Researcher: The surface this binder covers on a bacterial ferredoxin is mostly loop, with a few helix and strand residues, and it mixes hydrophobic and acidic side chains. The design is a 74-residue minibinder.

The target sequence is: MLCRRPAGAGRERHCGGNHQMAKYKIEIDREACIGDNACCDVAPATFEMDDESIAIVTDAAGDEADTILEAAQSCPTEAIILHDVETDEKVWPEG

The starting binder is: SSALRERVIAIIHYIVENGASEENREIIDEIAKFLRDNGFSEEAIDLVRNAKTREEAVAAGVKLAKELKAIMAQ

Predicted structure:
């Protein structure tokens, strides 16, 4: 379990038992990523920015699926790619 | 360096939200001048000027992102 950054008070507690299963396979197109922090602000338990200001996935199950989708949709270059883990259907970007 | 990235991020958001048209030609011309002055290719600038659809605007944004990283790595 990746329990990090207790920025407030103890919010990132150790995950007891099974961590929530990831709903998406998450890929980052590093070349498309412009690094505007939006995804990390929306889904801070799932994404971080590396030292080149590129989003990386720290825990594909870190946030709820709807929150991860919102984070992906916030990227203006559509650098975050989501597939459903069970069906392998591309969920985002559309088209 | 950091200021360049922030400005390019704003440009990408603008292009994806607005595209390029006669209505914003002066703004697009200013963007093109900024990009040229900062070492972006004529290919990238052409993508910006021709971004009529969202798909084209996103593609222009991707090209800008790639070139920015190369510029900042120098």
């Amino acid at each position: 379990m990746l329990c990090r950054r207790p920025a407030g008070a103890g919010r990132e507690r150790h995950c007891g038992g099974n961590h929530q299963m990831a709903k998406y396979k998450i890929e980052i197109d590093r070349e498309a990523c412009i690094g505007d922090n939006a995804c990390c602000d929306v889904a801070p338990a799932t994404f971080e920015m590396d030292d080149e200001s590129i989003a990386i996935v720290t825990d594909a199950a870190g946030d709820e699926a709807d929150t991860i989708l919102e984070a992906a949709q916030s990227c203006p270059t559509e650098a975050i790619i989501l597939h459903d883990v069970e069906t392998d259907e591309k969920v985002w970007p559309e088209g | 360096s950091s200021a360049l990235r922030e400005r390019v991020i704003a440009i990408i958001h603008y292009i994806v939200e607005n595209g390029a048209s006669e209505e914003n030609r002066e703004i697009i011309d200013e963007i093109a001048k900024f990009l040229r002055d900062n070492g972006f290719s004529e290919e990238a600038i052409d993508l910006v000027r021709n971004a009529k659809t969202r798909e084209e605007a996103v593609a222009a944004g991707v090209k800008l992102a790639k070139e920015l990283k190369a510029i900042m790595a120098q």

How do they meet?

Modeller: Through binder helices 1 and 4. On helix 1, I9 lies against target I34 and D36, and I12 against target I34, P76 and T77. Binder H13 hydrogen-bonds to target D36, and R5 to the backbone of target G35. Helix 4 contributes R54, V58, V62, A65, K66 and K69, running from a salt bridge with target E78 to backbone hydrogen bonds around target E31. Every structure and every change in binding here is computed rather than measured.

Researcher: Each round builds on the working design, the best so far. What does V58A/A65M do to the start?

Modeller: It is predicted to be strongly deleterious. Binder V58 rested on target T77 and E78, and A65 on target I34, but the variant has no reliable placement. Lost packing at 58 or crowding at 65 could be responsible.

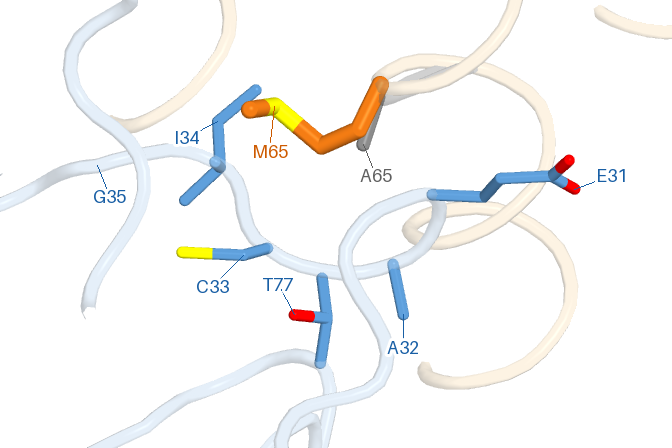
A65M laid onto the earlier pose, with the old side chain gray, the new one orange and target residues, including A32, I34 and T77, blue. Here and below, any dashes link polar atoms that lie close in one sampled model; some don't hold up in repeat predictions, and the text doesn't count them.

Researcher: And V58F/A65V, at the same positions?

Modeller: Strongly deleterious as well, by prediction, so the start remains the working design. Both helix 4 side chains grow where they already met the target, and no dependable complex emerges. Crowding is plausible, though the pair cannot show where.

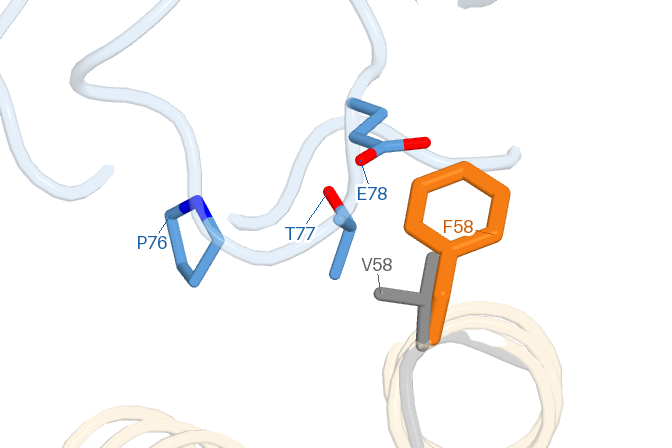
V58F laid onto the earlier pose, beside target P76, T77 and E78.

Researcher: What about K69H?

Modeller: This replacement is predicted to be beneficial and joins the working design. The lysine on helix 4 hydrogen-bonded to the backbone of target R30, E31 and C33. Histidine keeps the C33 bond and leans against E31. A less flexible ring that can both pack and hydrogen-bond may suit this stretch of backbone.

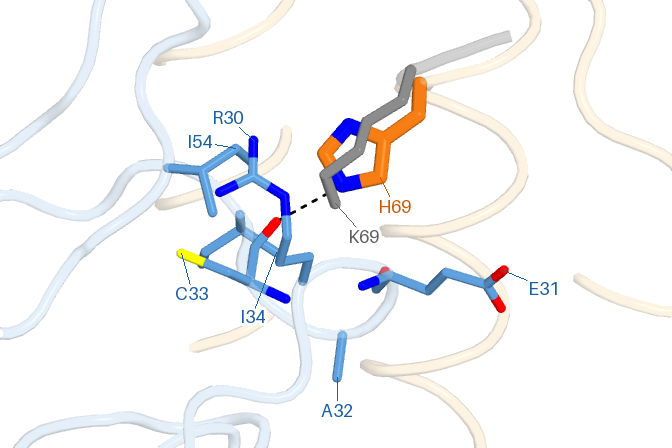
K69H near target R30, E31 and C33.

Researcher: How does G61Y fare?

Modeller: The prediction is strongly deleterious. Binder G61, on helix 4, only grazed target T77, and with tyrosine there the binder cannot be placed with confidence. The helix probably passes too close to the target to admit a large ring.

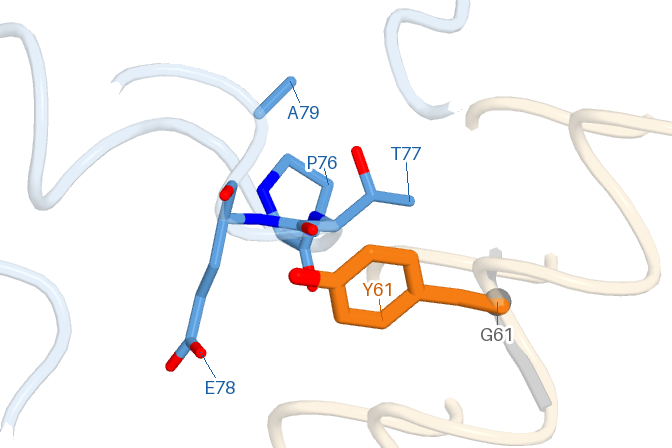
G61Y laid onto the earlier pose, near target P76, T77, E78 and A79.

Researcher: What happens with V58T?

Modeller: It is predicted to be deleterious. Threonine sits against target T77 and E78 as valine did, while binder I12 loses touch with T77. Since the two side chains are similar in shape, trading a methyl for a hydroxyl may make the contact too polar. Valine stays.

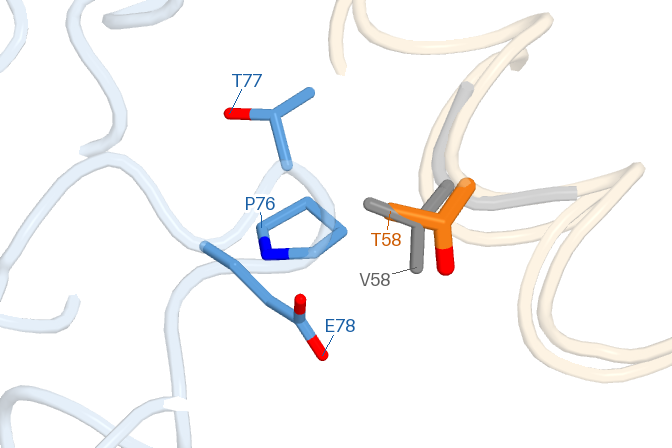
V58T beside target P76, T77 and E78.

Researcher: And I9F, on helix 1?

Modeller: A strongly deleterious effect is predicted. The isoleucine fitted against target I34 and D36, whereas the variant has no trustworthy pose. Phenylalanine is also hydrophobic, so size or shape is the likelier problem.

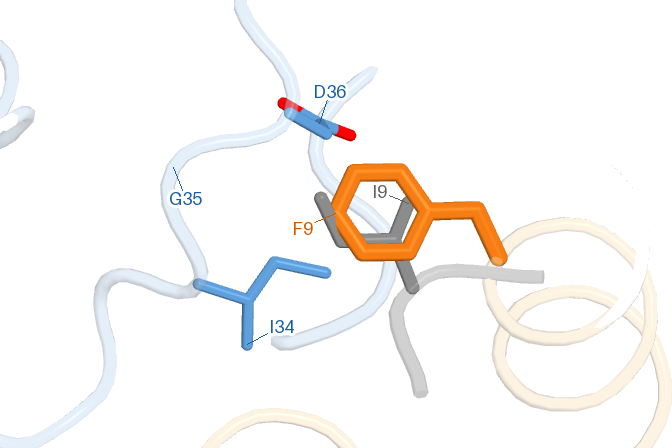
I9F near target I34, G35 and D36.

Researcher: What does A65G do?

Modeller: It too is predicted to be strongly deleterious. In the working design, binder A65 touches target A32 and I34; without its methyl, the complex becomes uncertain. Glycine removes that packing and tends to loosen helices, and either could matter.

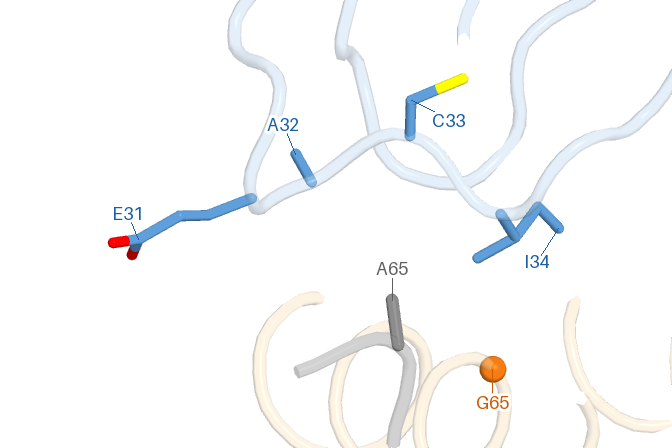
A65G beside target E31, A32, C33 and I34.

Researcher: How about H13K?

Modeller: That comes out as deleterious in the prediction. On helix 1, histidine hydrogen-bonded to target D36 and lay against P76. Lysine keeps the P76 contact and forms a salt bridge with D36, so the contacts alone do not explain the loss. Perhaps a ring covers the proline better than a flexible chain does.

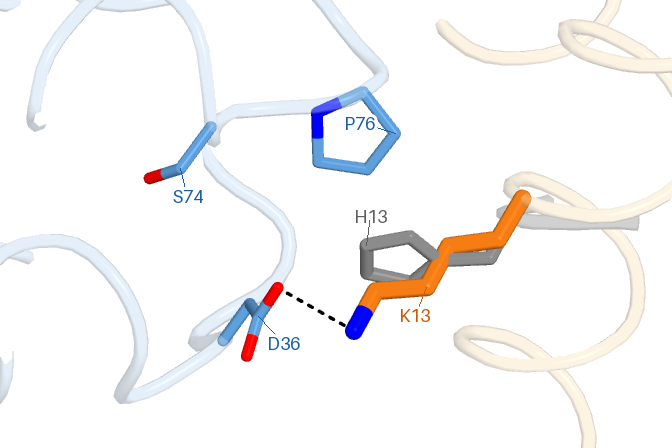
H13K with target D36, S74 and P76.

Researcher: And its neighbour, I12H?

Modeller: Predicted to be strongly deleterious. Binder I12 spanned target I34, P76 and T77, and the histidine variant finds no convincing placement. A polar ring is probably a poor match for this largely nonpolar patch.

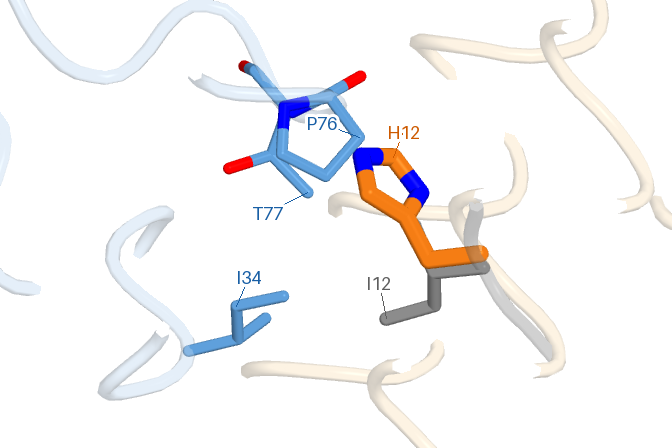
I12H laid onto the earlier pose, among target I34, P76 and T77.

Researcher: What comes of R5I/V16I?

Modeller: The pair is predicted to be strongly deleterious. On helix 1 of the working design, R5 only brushes target I34 and S53, while V16 rests on target P76. The variant's pose is too uncertain to interpret, and neither replacement can be blamed alone.

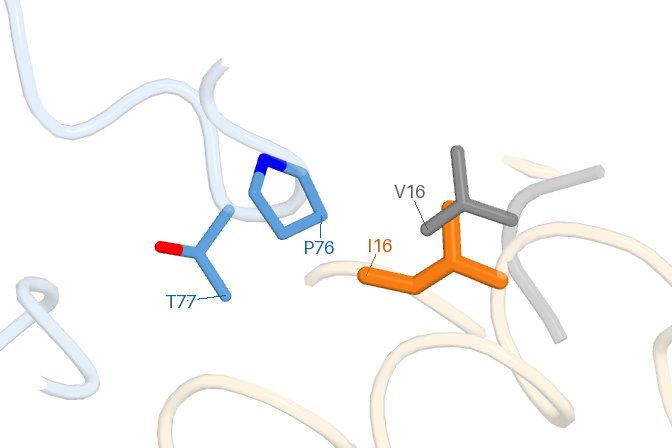
V16I beside target P76 and T77.

Researcher: What about R5Y by itself?

Modeller: Again the prediction is strongly deleterious, with no reliable complex. The arginine's light contacts do not explain so large an effect. Its positive charge may complement this acidic target, which would also fit the isoleucine variant. The working design still carries only K69H.

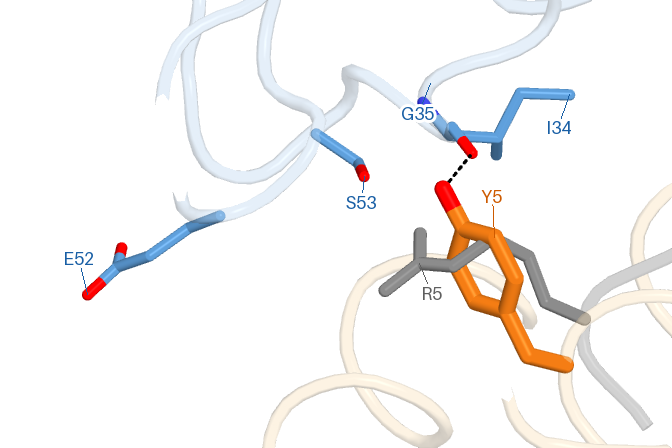
R5Y near target I34, G35, E52 and S53.

Researcher: How does V62R fare, on helix 4?

Modeller: It is predicted to be beneficial and is carried forward. Valine lay against target A32 and T77. Arginine keeps both contacts, adds a salt bridge to target D29 and hydrogen-bonds to the backbone of T77 and E78. Its hydrocarbon stem seems to do valine's job while its charged tip reaches polar partners, apparently outweighing a lost contact between binder A65 and target I34.

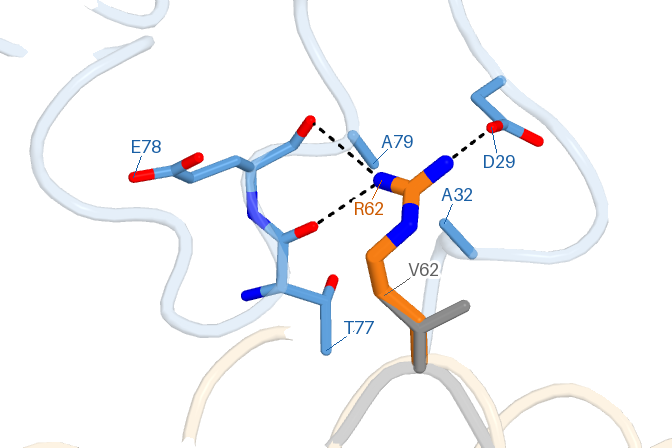
V62R with target D29, A32, T77 and E78.

Researcher: With that arginine in place, what does A65V do?

Modeller: The predicted effect is strongly deleterious. Alanine touched target A32, while valine reaches I34 too, as now does binder L68. However, binder I12 loses target I34, K66 loses its packing against target E31, and H69 loses a hydrogen bond it was making to the E31 backbone. The extra bulk may shift the binder, gaining local contact at the expense of the wider fit.

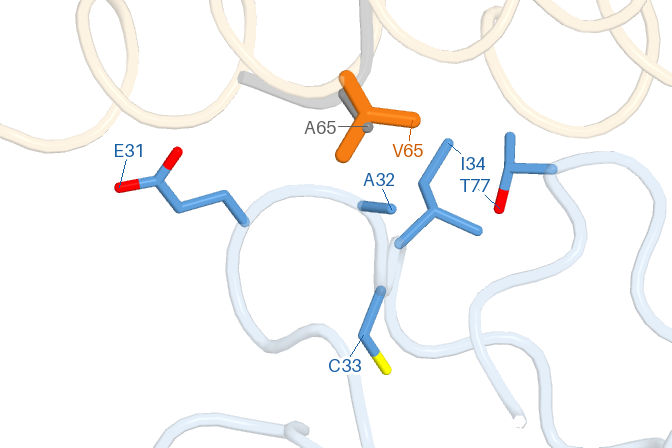
A65V beside target E31, A32, I34 and T77.

Researcher: And I12V/H13F?

Modeller: Together they are predicted to be beneficial, and both enter the working design. Binder V12 keeps target I34 and P76 but gives up T77. F13 stays against P76 and packs against target D36 in place of the hydrogen bond. Elsewhere, binder R5 settles against target S53, and A65 regains I34. A smaller side chain beside a nonpolar ring may seat helix 1 better, but neither replacement can take the credit alone.

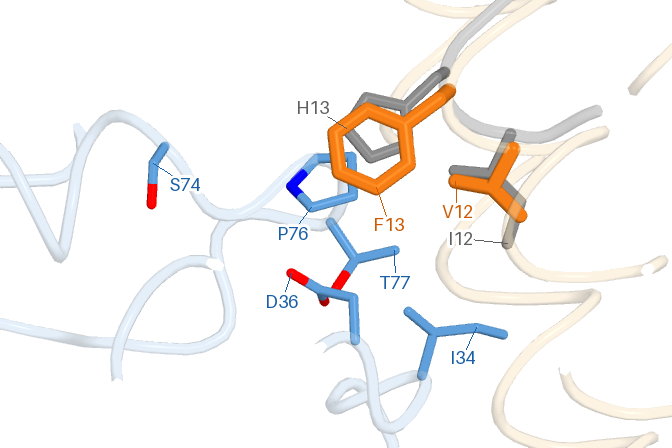
I12V/H13F with target I34, D36, P76 and T77.

Researcher: What happens with V12W/H69Q?

Modeller: This round is predicted to be strongly deleterious. Binder V12 met target I34 and P76, and H69 was bonding to the backbone of target R30, E31 and C33. The variant cannot be positioned reliably. Tryptophan may be too large and glutamine may miss the ring's packing against E31, though their effects are not separated.

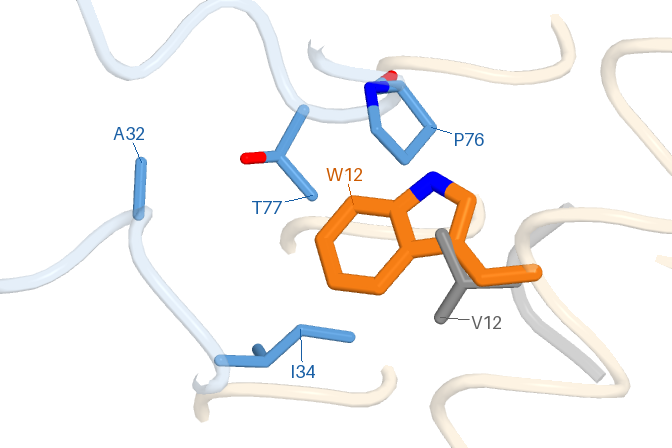
V12W near target A32, I34, P76 and T77.

Researcher: How about I9Y?

Modeller: Strongly deleterious, according to the prediction. Tyrosine keeps target I34 and D36 and adds P76. Meanwhile binder F13 loses D36, and R5 moves from target S53 to I34 and G35. Taken with I9F, this suggests that an aromatic ring at 9 disturbs the seating of helix 1.

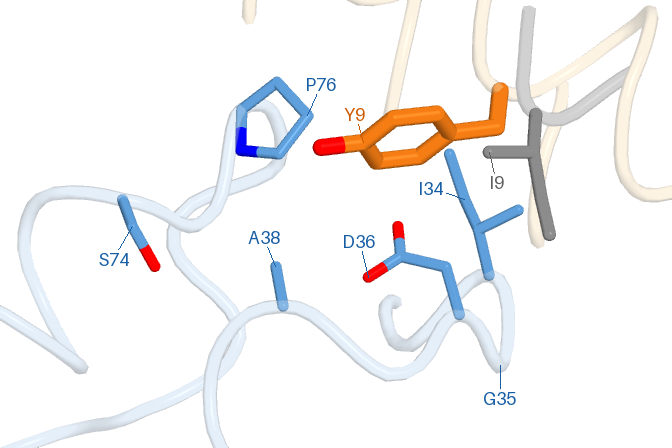
I9Y among target I34, G35, D36 and P76.

Researcher: And Y14F/A59K?

Modeller: The pair is predicted to be neutral and is not kept. Neither binder position, 14 on helix 1 or 59 on helix 4, makes lasting contact with the target before or after, which may be why little changes. Binder H69 loses its bond to the backbone of target E31 without evident cost.

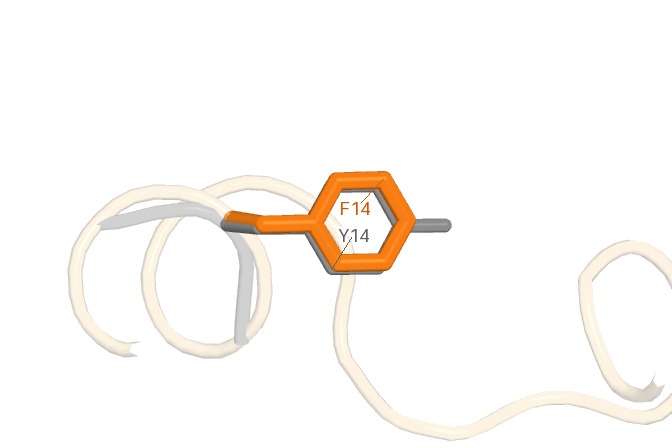
Y14F, with no target residue close enough to be drawn.

Researcher: Which design is best overall?

Modeller: The one carrying I12V/H13F/V62R/K69H. It is predicted to bind far better than the start, and its interface is modelled with confidence.

Its sequence is: SSALRERVIAIVFYIVENGASEENREIIDEIAKFLRDNGFSEEAIDLVRNAKTREEAVAAGRKLAKELHAIMAQ

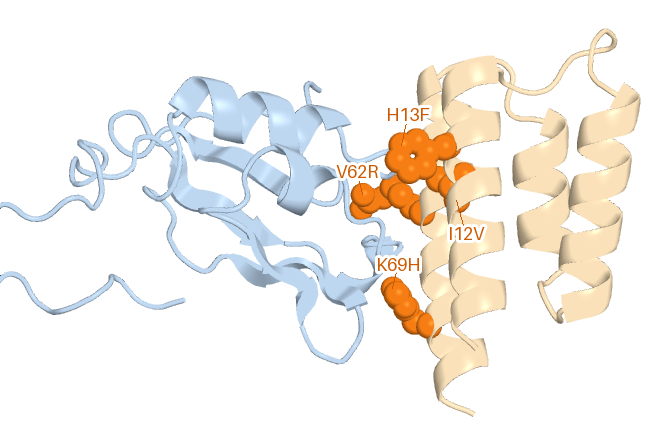
The whole final complex, with the target pale blue, the binder pale orange and the side chains that differ from the start as orange spheres.

Researcher: So what does this target want from a binder?

Modeller: The predictions favor closely fitted nonpolar side chains over target I34, P76 and T77. Binder helix 1 supplies aliphatic V8, I9, V12 and V16, with an aromatic F13 that was favored together with V12. Helix 4 does best with valine at 58, glycine at 61 and alanine at 65.

Around that centre, they favor positive charges and hydrogen-bond donors facing acidic side chains and exposed backbone. Binder R54 pairs with target E78, and R62 reaches target D29 and the T77 and E78 backbone. Binder R5 bonds to the backbone of target I34, and H69 to that of target R30, E31 and C33.

They argue against aromatic rings at binder positions 5, 9 and 61, histidine at 12, lysine at 13, threonine at 58, and either shrinking or enlarging A65. An added contact is not enough in these models, especially when it displaces the neighbours that hold the rest of the interface.